Scientist: The target is a bacterial translation elongation factor EFTu-like domain-containing protein: MPNEETQPPEEEKLIGEITHYFSNIEVAVIELSGALKVGDSIRIVGGVETDFTQTVESMEIEHEKVKEAKAGDSVGLKVSQKIREGYKVYKV

The starting nanobody, numbered sequentially, is: QVQLQESGGGLVQAGGSLRLSCAASGTSGIINYMGWYRQAPGKEREFVAAIYDDGYKRYADSVKGRFTISRDNAKNTVYLQMNSLKPEDTAVYYCAVAEEYYRLFGGKLYWGQGTQVTVSS

In silico complex, binder last:
């Protein structure tokens, strides 16, 4: 285990990619490659300056509210900053 | 109250095509989400396709390349063009719409009565 000065307690896992953004309601569509639950923290990274962390407060799959989702699902959830297609989503 | 009028179902031979339509009326605002679901006998309802007011589209893997969803915003109507139909596509097809995206914020999905699609070999 590396003991570098960054000292991350654990590596962030890539769990998805942004596939669409509804800017008028600030909702991202995320195609998942890993599991995600309401209450998890995610980090969204892309472009020149987008890098932020937020909690998943709620999410939907095809207009059904869900408490958890798995790889292969596309989920909609509200995001705190503008994002674009192709941005990466990590579980913190 | 949002009211939905579905049409276009019927009996068709495998390899054939059908076009489903669903007109929404009684809305108080923009219909942001329009979609199609289906339920075969003895199975749970499953997602087929959806289209949003900005033109973003979603398809179930089982129908990609064969089905095309579209909408006419002036008529508040959603269409499902179903090509290369297979016996496993046999189901009752339901239109579903929401006036708001915001199911995440407590919005409501409205459902049609369903239209039967039967694909014979």

Colleague: All structures and binding effects here are computed, and experiments would have to confirm them.

Scientist: What does mutating the binder's tyrosine 52 to leucine do?

Colleague: It is predicted to diminish binding. Tyr52, in CDR2, packs against the target's Phe22, while the leucine variant has no reliable pose. Leucine probably cannot replace that contact between rings.

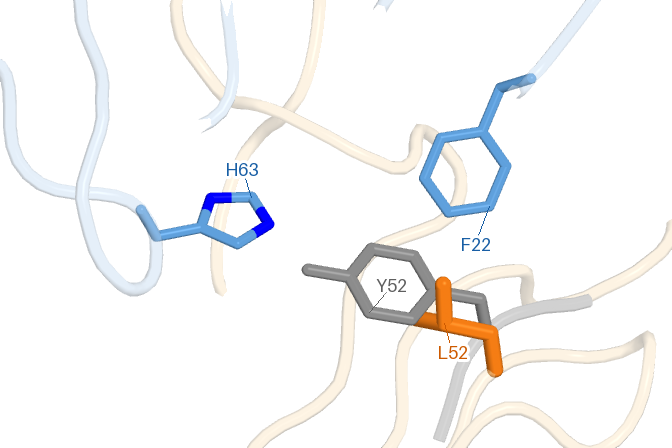
Tyrosine 52 to leucine beside Phe22 and His63, with the old side chain gray, the new one orange and target residues blue. These views use one predicted model apiece and draw its polar contacts as dashes; the discussion ignores those that don't recur across predictions.

Scientist: And tyrosine 33 to leucine with tyrosine 102 to arginine?

Colleague: Predicted binding diminishes, so the starting design stays. Tyr33 in CDR1 rests on the target's His63, and Tyr102 in CDR3 only grazes its Glu60. The variant cannot be placed confidently, and either mutation could be responsible.

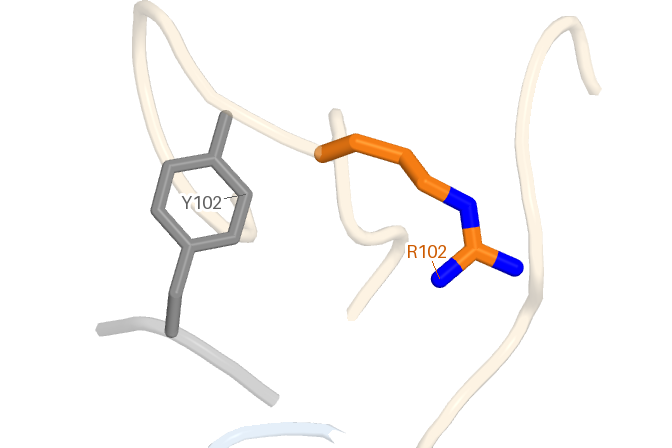
Tyrosine 102 to arginine, overlaid on the earlier pose, with no target residue nearby.

Scientist: Suppose tyrosine 52 to leucine comes with glycine 106 to glutamine?

Colleague: This also is predicted to diminish binding. Gly106 in CDR3 has no steady target contact, and the pose is again uncertain. Losing the ring against the target's Phe22 could be explanation enough.

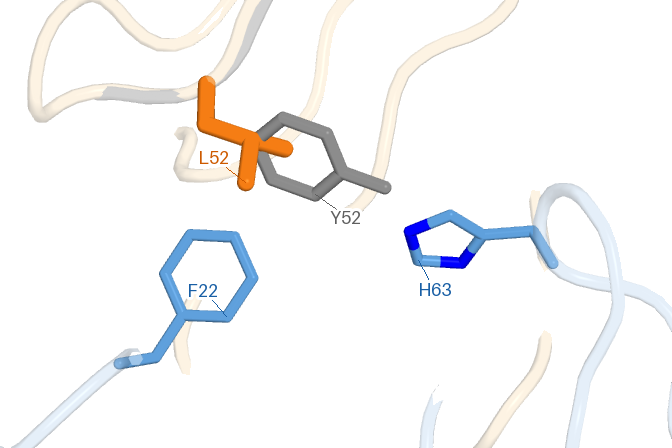
Tyrosine 52 to leucine, overlaid on the earlier pose near Phe22 and His63.

Scientist: What about leucine 104 to arginine, in CDR3?

Colleague: Binding is expected to diminish. Leu104 packs against the target's Glu60 and hydrogen-bonds to it through the binder's backbone. Arginine yields no dependable pose, perhaps because the target's nearby Lys65 and Lys78 repel it.

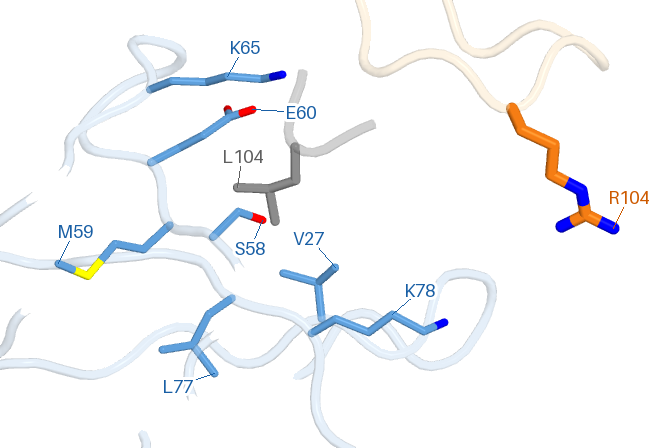
Leucine 104 to arginine, overlaid on the earlier pose near Glu60, Lys65 and Lys78.

Scientist: The next step pairs tyrosine 52 to phenylalanine with lysine 108 to glutamate.

Colleague: That is predicted to boost binding, giving the best design so far. Phe52 keeps a ring against the target's Phe22, while position 108 in CDR3 has no steady contact before or after. The binder's Tyr102 gains packing on Ile25, and its Arg103 loses a salt bridge to Glu64. Neither mutation can take the credit alone.

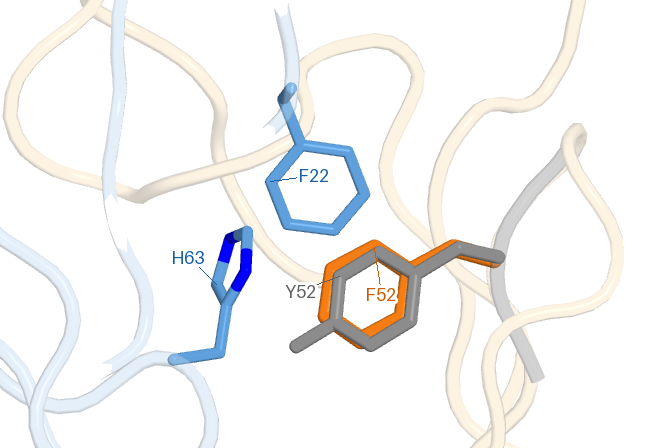
Tyrosine 52 to phenylalanine beside Phe22 and His63.

Scientist: With both carried forward, what does serine 28 to isoleucine do?

Colleague: Predicted binding is essentially unchanged, and serine stays. Neither side chain at this CDR1 position steadily touches the target.

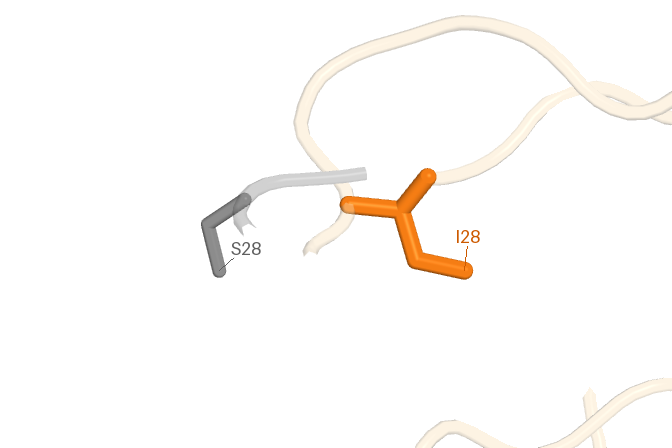
Serine 28 to isoleucine, with no target residue nearby.

Scientist: How about tyrosine 56 to serine with tyrosine 101 to isoleucine?

Colleague: Together they are predicted to diminish binding sharply. Tyr56 in CDR2 covers the target's His20, Phe22 and Val29. Tyr101 in CDR3 packs against Phe22 and Ile25, and its backbone hydrogen-bonds to His63. With both rings gone, no trustworthy pose emerges.

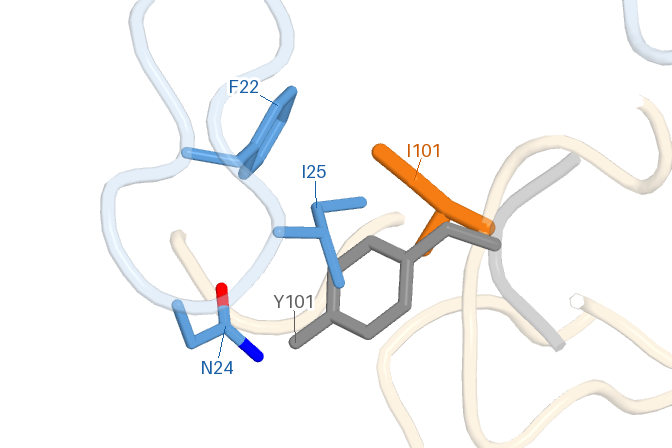
Tyrosine 101 to isoleucine near Phe22, Asn24 and Ile25.

Scientist: And tyrosine 56 to leucine alone?

Colleague: Predicted binding again diminishes greatly, and the pose is uncertain. Leucine is hydrophobic, but it probably lacks the broad, flat face needed to span those three strand residues on the target.

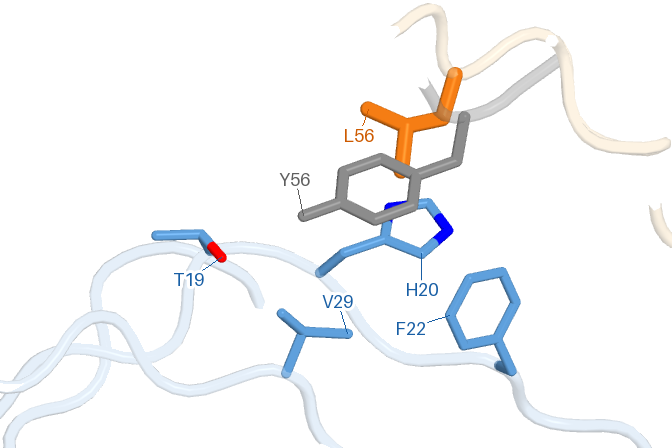
Tyrosine 56 to leucine near Thr19, His20, Phe22 and Val29.

Scientist: What happens with phenylalanine 52 to leucine?

Colleague: It is predicted to diminish binding steeply. Phe52 sits against the target's Phe22, and leucine once more gives no convincing pose. This suggests that position 52 needs an aromatic ring, with or without a hydroxyl.

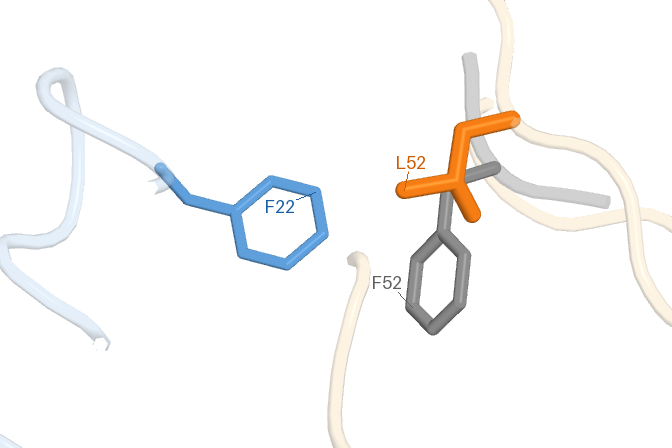
Phenylalanine 52 to leucine beside Phe22.

Scientist: And tyrosine 101 to methionine?

Colleague: That is predicted to boost binding greatly, making it the best design so far. Met101 keeps the packing on the target's Phe22 and Ile25, though the backbone bond to His63 is absent from this model. The binder's Leu104 also gains contact with Lys78. Flexible methionine may fit this hydrophobic patch better and let CDR3 settle.

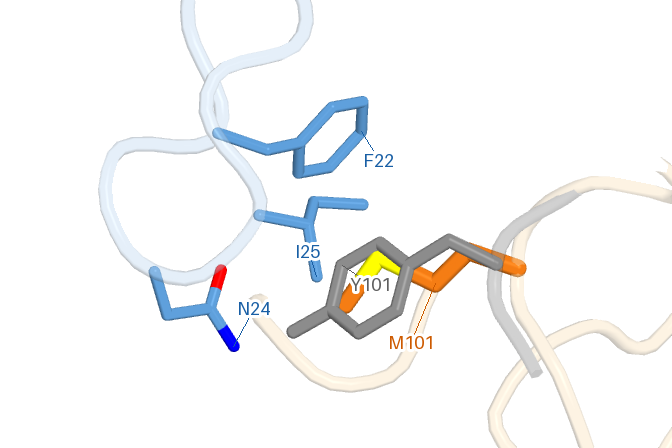
Tyrosine 101 to methionine near Phe22, Asn24 and Ile25.

Scientist: Keeping Met101, what about tyrosine 33 to alanine?

Colleague: Expected binding diminishes sharply. Alanine removes the ring that lies against the target's His63, and the variant has no reliable pose. A methyl group is probably too small to support the histidine.

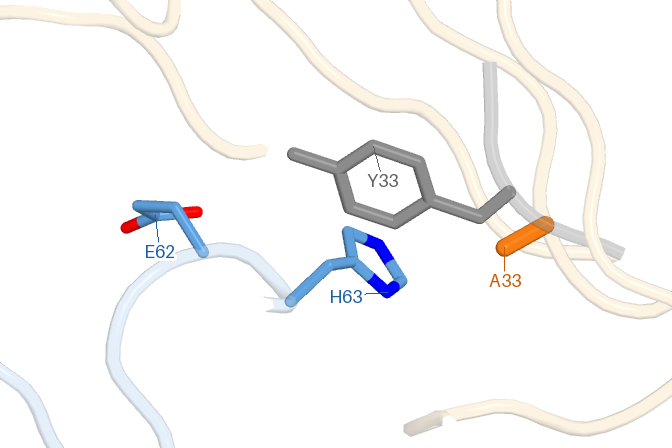
Tyrosine 33 to alanine near Glu62 and His63.

Scientist: How does phenylalanine 105 to isoleucine fare?

Colleague: It is predicted to diminish binding. Phe105 in CDR3 reaches the target's Ile25, Val27 and Lys78, whereas the shorter isoleucine reaches only Ile25. The binder's Arg103 and Leu104 gain packing on Glu60, which apparently does not compensate.

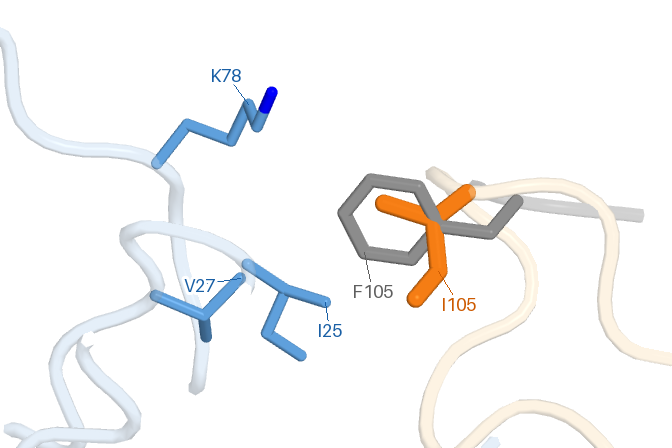
Phenylalanine 105 to isoleucine near Ile25, Val27 and Lys78.

Scientist: What about aspartate 53 to serine, in CDR2?

Colleague: The mutation is predicted to boost binding, and it joins the best design so far. Neither residue steadily touches the target, so the contacts do not explain the gain.

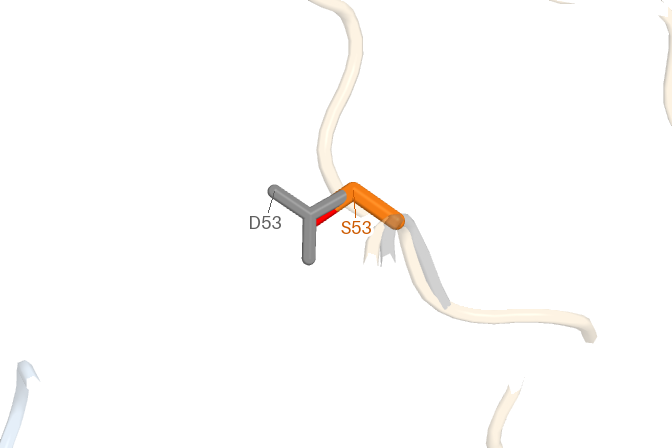
Aspartate 53 to serine, with no target residue nearby.

Scientist: From there, what does tyrosine 102 to glycine do?

Colleague: It greatly diminishes predicted binding. By now Tyr102 packs against the target's Phe22, Ile25, Val27, Glu60 and Gly76, while glycine merely brushes Ile25. The binder's Phe105 picks up Glu60 and Gly76, but Met101 loses Phe22, and both Glu100 and Met101 lose backbone bonds to His63. The ring seems to brace CDR3 as well as cover the target.

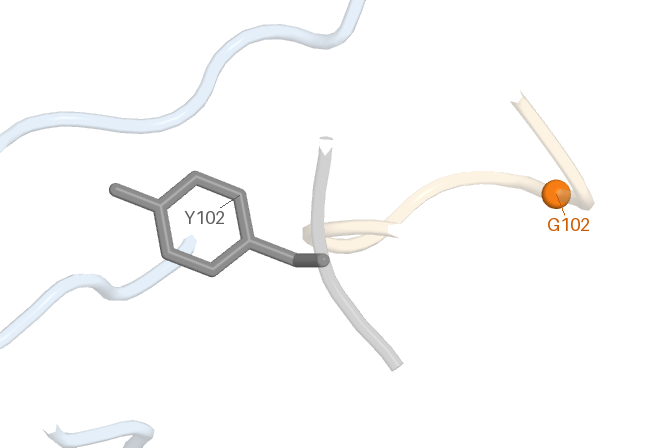
Tyrosine 102 to glycine, with the old binder overlaid on the new pose and no target residue close enough to draw.

Scientist: And tyrosine 33 to asparagine with leucine 104 to threonine?

Colleague: The pair is predicted to diminish binding substantially. Smaller, polar side chains replace those packing on the target's His63 and Lys78, and no dependable pose remains. Their separate effects cannot be told apart.

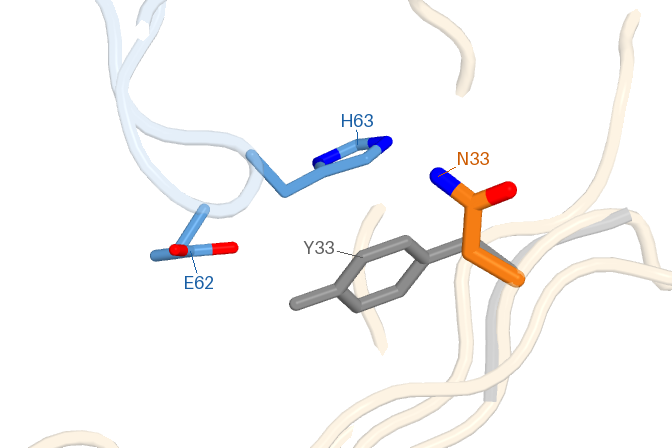
Tyrosine 33 to asparagine, overlaid on the earlier pose near Glu62 and His63.

Scientist: What about tyrosine 33 to arginine?

Colleague: Predicted binding diminishes sharply. Arg33 still packs on the target's His63 and adds a salt bridge to Glu62. However, the binder's Glu100 loses its backbone bond to His63, and Arg103 loses contact with Lys65. Tyrosine's ring may hold this target loop against CDR3 in a way arginine cannot.

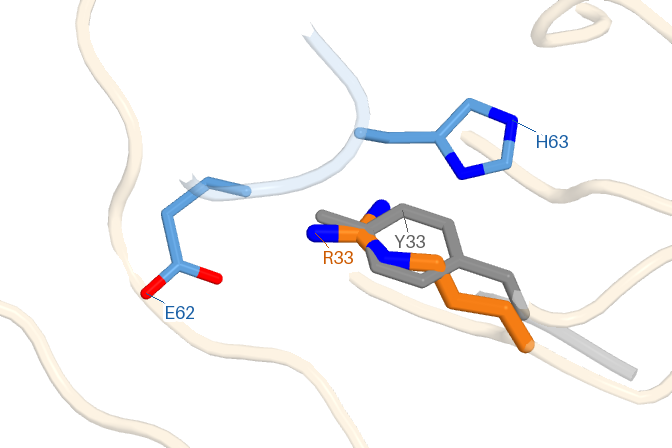
Tyrosine 33 to arginine near Glu62 and His63.

Scientist: And arginine 58 to glutamine with arginine 103 to phenylalanine?

Colleague: That step is predicted to diminish binding greatly. Arg58 in CDR2 forms a salt bridge with the target's Glu62, whereas glutamine only skims Val29 and Ser74. Phe103 keeps the backbone bond to Glu60 and packing on His63, but loses arginine's hydrogen bond to the His63 backbone and its contact with Lys65. The binder's Glu100 also loses its bond to His63, and Tyr102 loses Ile25. Either mutation, or both, could account for the drop.

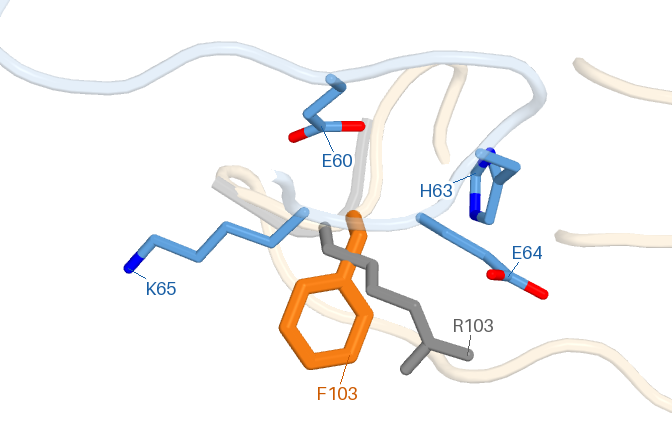
Arginine 103 to phenylalanine near Glu60, His63, Glu64 and Lys65.

Scientist: Which design is best overall?

Colleague: The one combining tyrosine 52 to phenylalanine, aspartate 53 to serine, tyrosine 101 to methionine and lysine 108 to glutamate. It has a confidently modelled interface and is predicted to bind far better than the start: QVQLQESGGGLVQAGGSLRLSCAASGTSGIINYMGWYRQAPGKEREFVAAIFSDGYKRYADSVKGRFTISRDNAKNTVYLQMNSLKPEDTAVYYCAVAEEMYRLFGGELYWGQGTQVTVSS

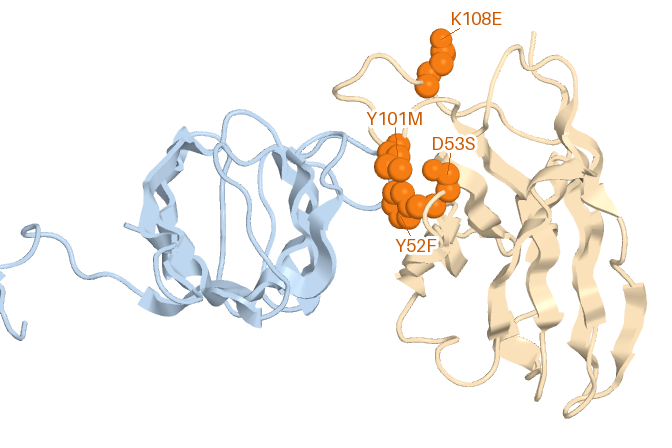
The final complex, with the target pale blue, the binder pale orange and the mutated side chains as orange spheres.

Scientist: So what does this target want from a binder?

Colleague: The predictions favor broad hydrophobic cover over the target's His20, Phe22, Ile25, Val27 and Val29. That means aromatic rings at binder positions 52, 56, 102 and 105, with flexible methionine at 101.

Along the target's loop from Glu60 to Lys65, they favor Tyr33 against His63, Leu104 beside Glu60, and backbone hydrogen bonds from CDR3. The two arginines appear worth keeping, Arg58 for Glu62 and Arg103 for His63, though they are only changed together. The framework's Tyr37 and Phe47 also meet Glu62, but are never varied.

The predictions argue against swapping the rings at 33, 52, 56, 102 or 105 for smaller side chains, and against arginine at 33 or 104, even where it offers a new salt bridge.